User: The target is FK506-binding protein 2 from Saccharomycetales, a peptidyl-prolyl isomerase, and the binder is an antibody Fv.

Target sequence: MLSQIWILFTFMVCVIASKSKSDGLKFEITKKIPISKCKLKALPGDMVSVHYTGSLAENGKVFDSSLRRNEPIQFKLGAGQVIAGWEQGITGMCLGEKRTLHIPPELAYGSRGAGGVIPPNAVLDFDVELVDIARN

Starting design: VH: EVQLVQSGAEVKKPGSSVKVSCKASGGNSGSLYISWVRQAPGQGLEWMGVILAIADAINYAQKFQGRVTITADESTSTAYMELSSLRSEDTAVYYCARSSLLLLASFYWGQGTLVTVSS VL: NFMLTQPHSVSESPGKTVTISCTRSSGNIGSSWVQWYQQRPGSAPTTVIYENNKRPSGVPDRFSGSIDSSSNSASLTISGLKTEDEADYYCQSTDSSTKYWVFGGGTKLTVL

In silico complex, binder last:
């Protein structure tokens, strides 16, 4: 069921509360690629190159970025090489597209956090740009 | 494949300082997140400190506080550890170890740098 | 700070299974990830387990890790023991609030 299909206005609050259990990942497209120009979309199995800046949603503190090095991160999509929120949020991006990903802790580092930098139960914001796709 | 290449072995006199470098190359992703660990002859691994360069997050083990300085240069993908006021007990192999916050399963060690402190 | 305590040595025959323990002195073992490192004589350590129970690429599946909150410990288990597994093994965890790394004292594994 799509979000627009939840038009049961009398139960909107209950739907919103239960929705936090169902998906977790939210994103905005910050640079849209017109459908006519979207020649390639990222799929599981692709080697993708992504520029990013990651921050804590609570306070906006940046904890990682590819932009200081001007070198995108490369990884195989769908292979478990990155956090689940990235796997979900990058799949389906058009080449050249930009998104802001809002990743709940269960799709990131959970209750344990990471490296003393990501606190327990942190919500993460990532600005991502898909800059290359290599497909076999 | 990620590689961590450390500077070569050094022989130092008591009271001097040593600066060991650790260059990350190949398959690199994410900010420099580097720990420094030493191992005296016949002994276990001893943590000295950690840096996450982009966050300016640096922490030192209490034993080395005041004698160790850990720095990083993101532009060259290189971390440094400087240990001052050297003593014979500082004779050890010094390792850098790298992790990534974003790339899971990214735990790599440098080859080690032998520092010998002798008169 | 907390301490991680490992047995000083363990030994077992080829083909058998060995378990190396890593007991945390204070706080909860589950509050931070546990890593395991293998160090062969004359070599740098290599990671065999990260995030309690995950294996890096290239590490055989006969290496496994686990957490036991009731004994406040982590364990490295090596099944189908081979002579090439003879090494020192270190557990490591972090204090998430201070970023301090804590190593266990190391366990010498002998394969007879």

What is the site like?

Model: It combines hydrophobic residues, including Y52, F63, I73, V82, I83, W86 and F126, with a charged patch around D64 and R69 and a glycine-rich loop from R112 to I118. Target residues have no prefix, H: and L: mark the binder's heavy and light chains, and numbering is sequential along each chain. All structures and binding changes here are computed, with none confirmed by measurement.

User: Call the best design so far the template. Round 1 is H:S29F/L:W33A. H:S29 in CDR-H1 grazes R69, and framework residue L:W33 rests against R112. What is the effect on binding?

Model: Negative, by prediction. The variant has no reliable pose to inspect. Alanine may give up a useful contact between an aromatic ring and arginine, but the two replacements cannot be judged separately.

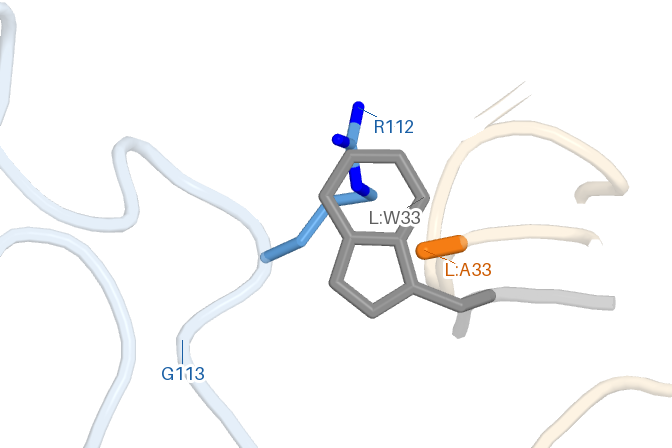
L:W33A beside R112 and G113, with the old side chain gray, the new one orange and target residues blue. Dashes in these pictures mark polar contacts in a single prediction; the description keeps to bonds found in a majority of the models.

User: Round 2 is H:L104V/L:S31T. H:L104 in CDR-H3 lies against Q81, V82 and I83 and shares a backbone-to-backbone hydrogen bond with Q81, while L:S31 in CDR-L1 brushes R112. Is this enhancing, neutral or detrimental?

Model: Detrimental to predicted affinity, with no dependable pose. Valine is shorter than leucine and branches next to the backbone, which could spoil the fit, though the light-chain replacement may contribute.

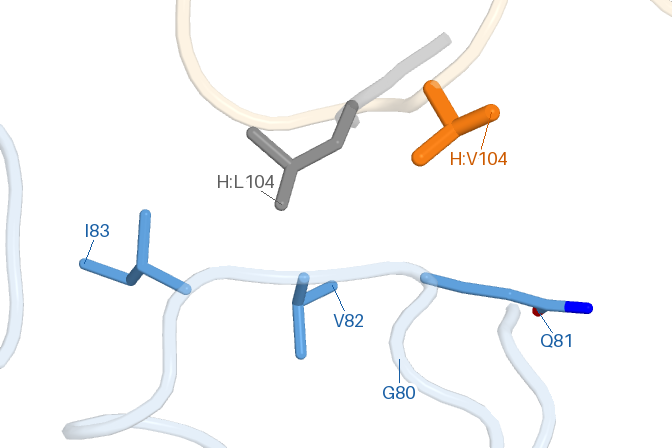
H:L104V with G80, Q81, V82 and I83.

User: Round 3, H:S29L/H:L104I, changes the serine near R69 and that same leucine along Q81 to I83. Does the binder hold on more or less avidly?

Model: Far less avidly, the prediction suggests. The contacts cannot be placed with confidence. Isoleucine shares valine's early branch, so shape may matter at H:104, but added bulk at H:29 is also a suspect.

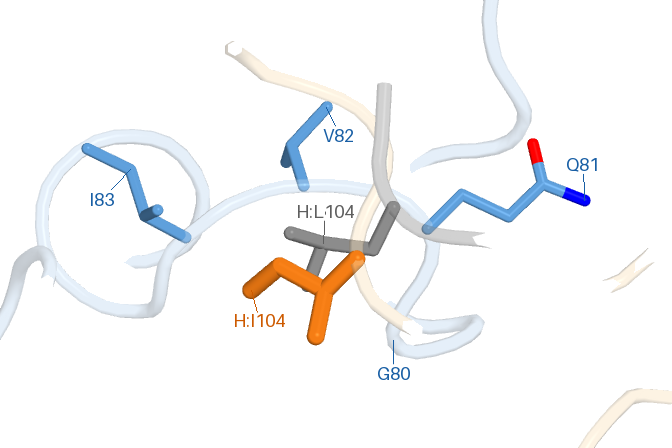
H:L104I beside the target stretch from G80 to I83.

User: Round 4 is H:S29I/H:L102W. Besides the serine by R69, it replaces a CDR-H3 leucine that contacts Y52, I73 and W86. Would this variant be preferred over the template?

Model: No, the template is predicted to bind far better. No convincing pose emerges. Tryptophan may be too large for that hydrophobic pocket, although this pair does not isolate it.

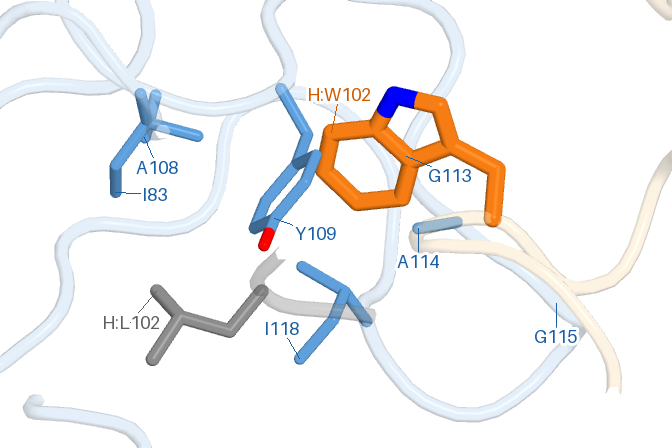
H:L102W laid onto the template's pose, with target residues including I83, Y109 and I118.

User: Round 5 is H:G30K, at a CDR-H1 glycine whose backbone hydrogen-bonds to R69. Is that bad news for binding?

Model: Yes, very bad news in the prediction, and the binder's placement is uncertain. Lysine would bring positive charge near R69, and the loop may also need a backbone shape that glycine adopts more easily.

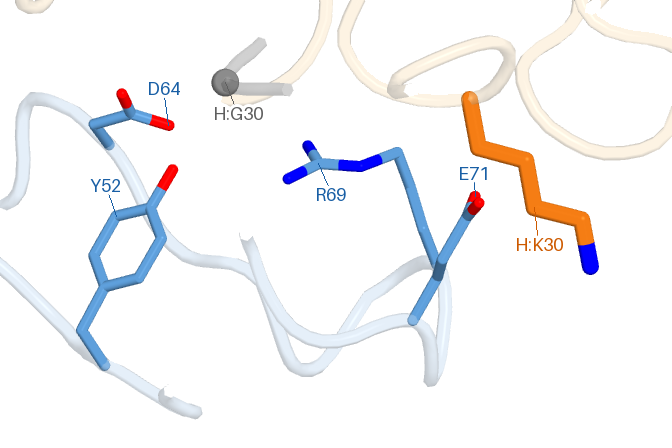
H:G30K laid onto the template's pose, near Y52, D64, R69 and E71.

User: Round 6 is H:S29L alone, at the serine that just reaches R69. Would it hurt how the binder sticks?

Model: Yes, it is predicted to hurt, so the starting design remains the template. There is no trustworthy pose, but this spot may have little room for a larger, nonpolar group. The loss is milder than in round 3, suggesting that H:L104I adds harm there.

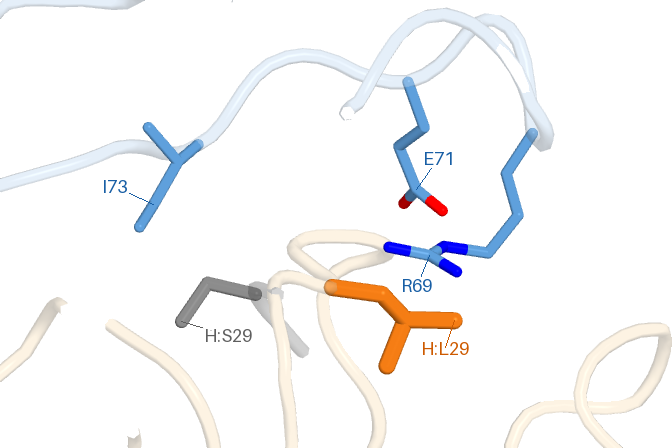
H:S29L beside R69, E71 and I73.

User: Round 7 is H:L102I, at the leucine touching Y52, I73 and W86. What is its effect?

Model: Positive, and the predicted gain is large, making this the new template. Isoleucine keeps those contacts and also reaches F126. Elsewhere, H:I54 gains contact with F63, while H:L101 loses contact with V117. Since leucine and isoleucine are the same size, the likely reason is a better match to the pocket's shape.

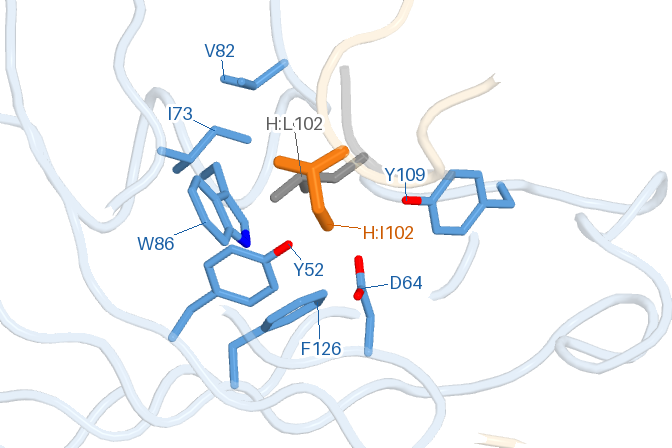
H:L102I among target residues including Y52, I73, W86 and F126.

User: Round 8 is H:I102W, replacing the isoleucine now seated against Y52, I73, W86 and F126. Enhancing, neutral or detrimental?

Model: Strongly detrimental to computed affinity, with no credible pose. This time tryptophan is the only change, which supports the idea that its double ring overfills the pocket.

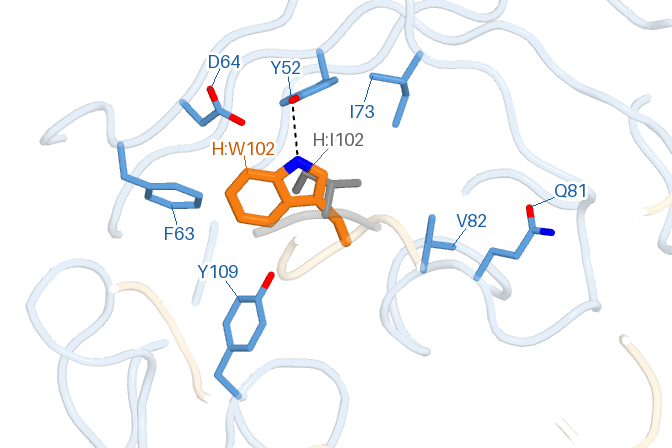
H:I102W with nearby Y52, F63, I73, V82 and Y109.

User: Round 9 is H:L101P. This CDR-H3 leucine touches A114, and its backbone hydrogen-bonds to Y109. Does the variant bind more or less avidly?

Model: Much less avidly, as modelled. Its contacts are unresolved. Proline lacks an amide hydrogen and restricts the backbone, so it could disrupt the bond to Y109 or misplace neighbouring H:I102.

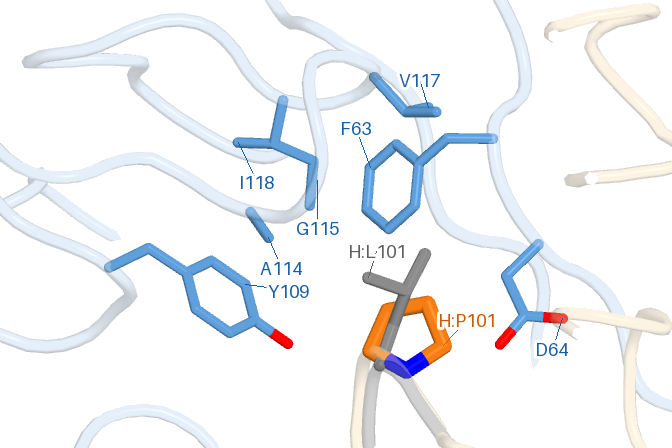
H:L101P with target residues including Y109, A114 and V117.

User: Round 10 is H:Y33Q, at a CDR-H1 tyrosine lying against G115. Would it be preferred over the template?

Model: No, the template is expected to bind better. Glutamine only skims G115 and V117, and the backbone hydrogen bond from H:S31 to D64 disappears. A broad ring probably covers the glycine-rich loop better than a flexible polar chain does.

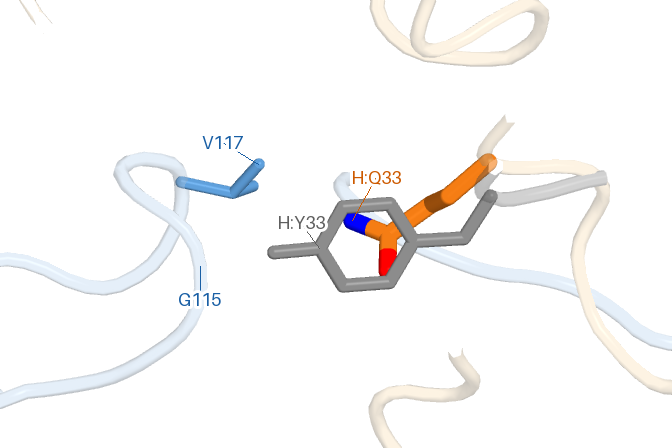
H:Y33Q beside G115 and V117.

User: Round 11 is H:S29L/L:W33A. In this template the serine lightly touches R69 and I73, and the tryptophan still meets R112. Is this bad news for binding?

Model: Yes, the predicted loss is large, and no pose is reliable. H:S29L alone costs less in round 6, which hints that the tryptophan matters, although the templates differ.

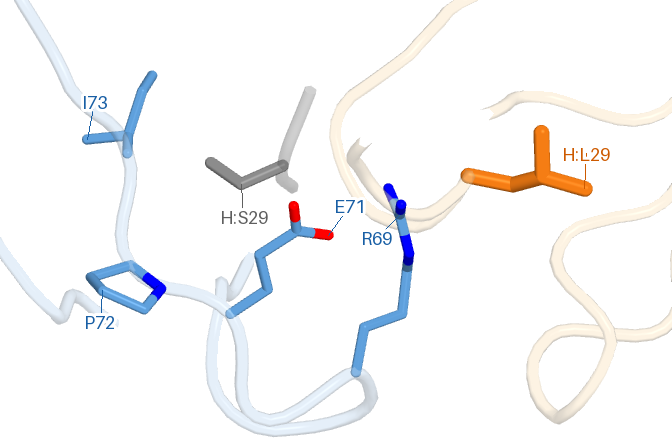
H:S29L laid onto the template's pose, near R69, E71, P72 and I73.

User: Round 12 is H:A105G, at a CDR-H3 alanine with no lasting target contact. Would it hurt how the binder sticks?

Model: No, it is actually predicted to help, and it joins the template. Glycine makes no consistent contact either, so contacts do not explain the gain. Extra backbone freedom may let the loop settle more easily.

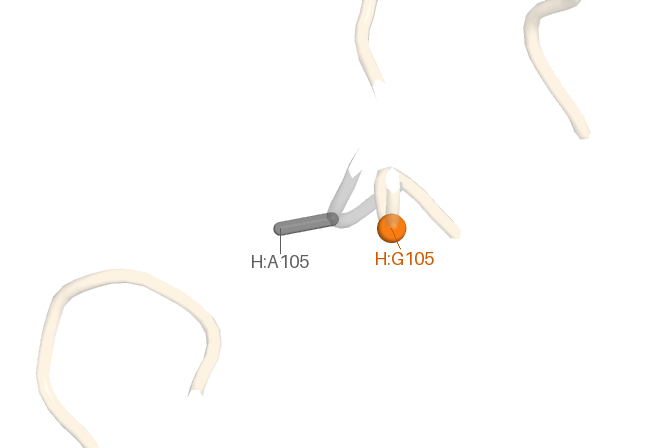
H:A105G, with no target residue close enough to be drawn.

User: Round 13 is H:N28S/L:T94F. H:N28 in CDR-H1 contacts I73 and Q74 and hydrogen-bonds to the Q74 backbone, while L:T94 in CDR-L3 has no stable target contact. What is the effect?

Model: Positive, by prediction, and both replacements enter the template. H:S28 trades the old contacts for a hydrogen bond from its backbone to R69, and L:F94 lies against G115 and G116. H:Y33 and H:L101 pick up contact with V117, while H:S77 loses a hydrogen bond to R69. An aromatic face plausibly suits the exposed glycine backbone, but either replacement could account for the gain.

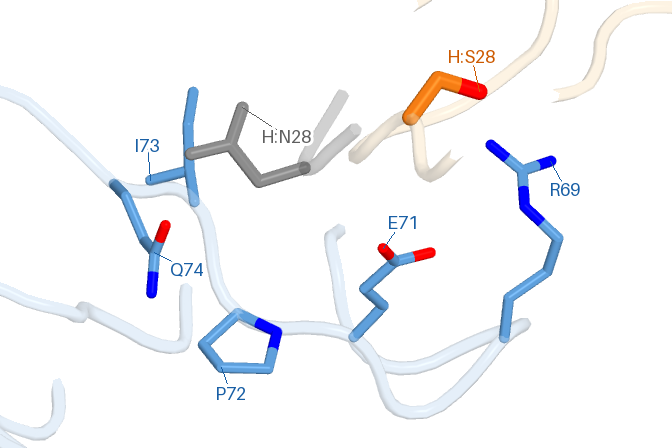
H:N28S with R69, E71, P72, I73 and Q74.

User: Round 14 is H:L104K, at the leucine that contacts Q81, V82 and I83 and bonds to the Q81 backbone. Enhancing, neutral or detrimental?

Model: Neutral: predicted affinity is about the same, and the template keeps leucine. Lysine preserves those contacts and the backbone bond. Its long, unbranched carbon chain probably stands in for leucine in a way that valine and isoleucine may not.

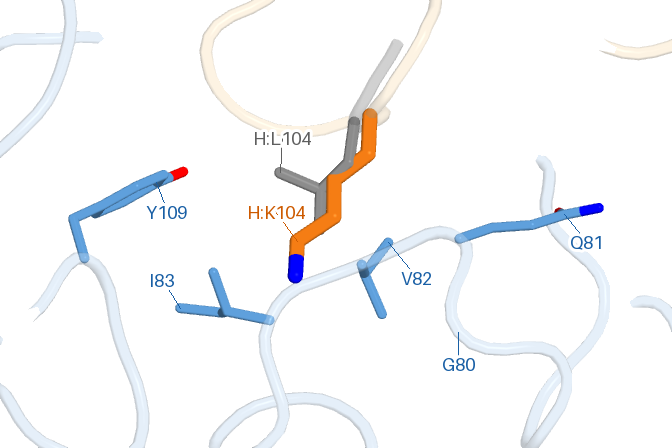
H:L104K with G80, Q81, V82, I83 and Y109.

User: Round 15 is H:I102A, at the isoleucine contacting Y52, I73, W86 and F126. Does it bind more or less avidly?

Model: Less avidly, it seems from the prediction, so isoleucine stays. Alanine retains only Y52. Elsewhere, H:S29 meets E71, H:S77 hydrogen-bonds to R69 and L:W33 hydrogen-bonds to the G113 backbone, but these apparently cannot make up for an underfilled pocket.

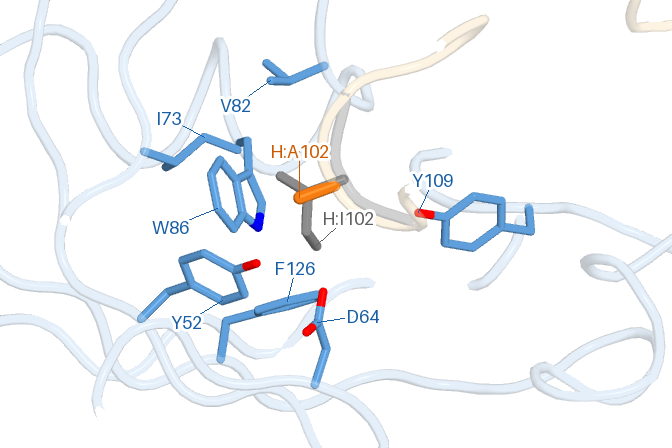
H:I102A among target residues including Y52, I73, W86 and F126.

User: Which design is best overall?

Model: The template from round 13, which carries H:N28S/H:L102I/H:A105G/L:T94F. It is predicted to bind far better than the start, and its interface is modelled with confidence.

Final design: VH: EVQLVQSGAEVKKPGSSVKVSCKASGGSSGSLYISWVRQAPGQGLEWMGVILAIADAINYAQKFQGRVTITADESTSTAYMELSSLRSEDTAVYYCARSSLILLGSFYWGQGTLVTVSS VL: NFMLTQPHSVSESPGKTVTISCTRSSGNIGSSWVQWYQQRPGSAPTTVIYENNKRPSGVPDRFSGSIDSSSNSASLTISGLKTEDEADYYCQSFDSSTKYWVFGGGTKLTVL

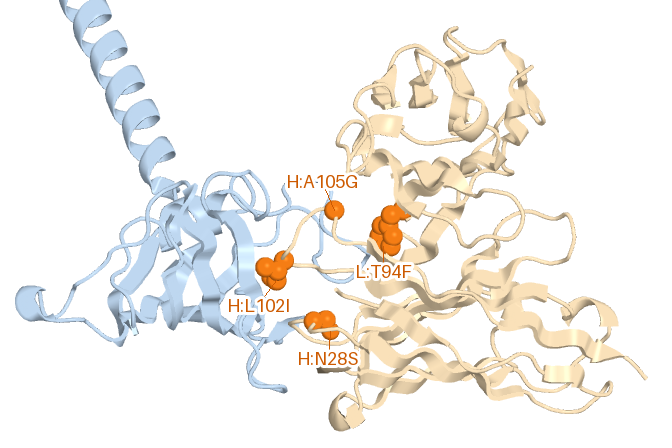
The whole final complex, with the target pale blue, the binder pale orange and side chains that differ from the start as orange spheres.

User: What does this target want from a binder?

Model: The predictions favor a CDR-H3 that fits the hydrophobic pocket closely. At H:102, isoleucine against Y52, I73, W86 and F126 does better than leucine, small alanine or bulky tryptophan. Backbone hydrogen bonds flank it, from H:L101 to Y109 and from H:L104 to Q81. Leucine or lysine serves at H:104, and glycine is preferred to alanine at H:105.

Along the R112 loop, the favored design places aromatic rings: H:Y33 on G115 and V117, L:F94 on G115 and G116, and L:W33 on R112, though only H:Y33 is tested alone. Near R69 it has small residues, H:S28, H:S29 and H:G30. In CDR-H2, H:L52 and H:I54 add hydrophobic contact around F63 but are never varied.

The predictions argue against proline at H:101, lysine at H:30, glutamine at H:33 and large hydrophobic side chains at H:29. On the weaker evidence of paired replacements, they also discourage valine or isoleucine at H:104 and alanine at L:33.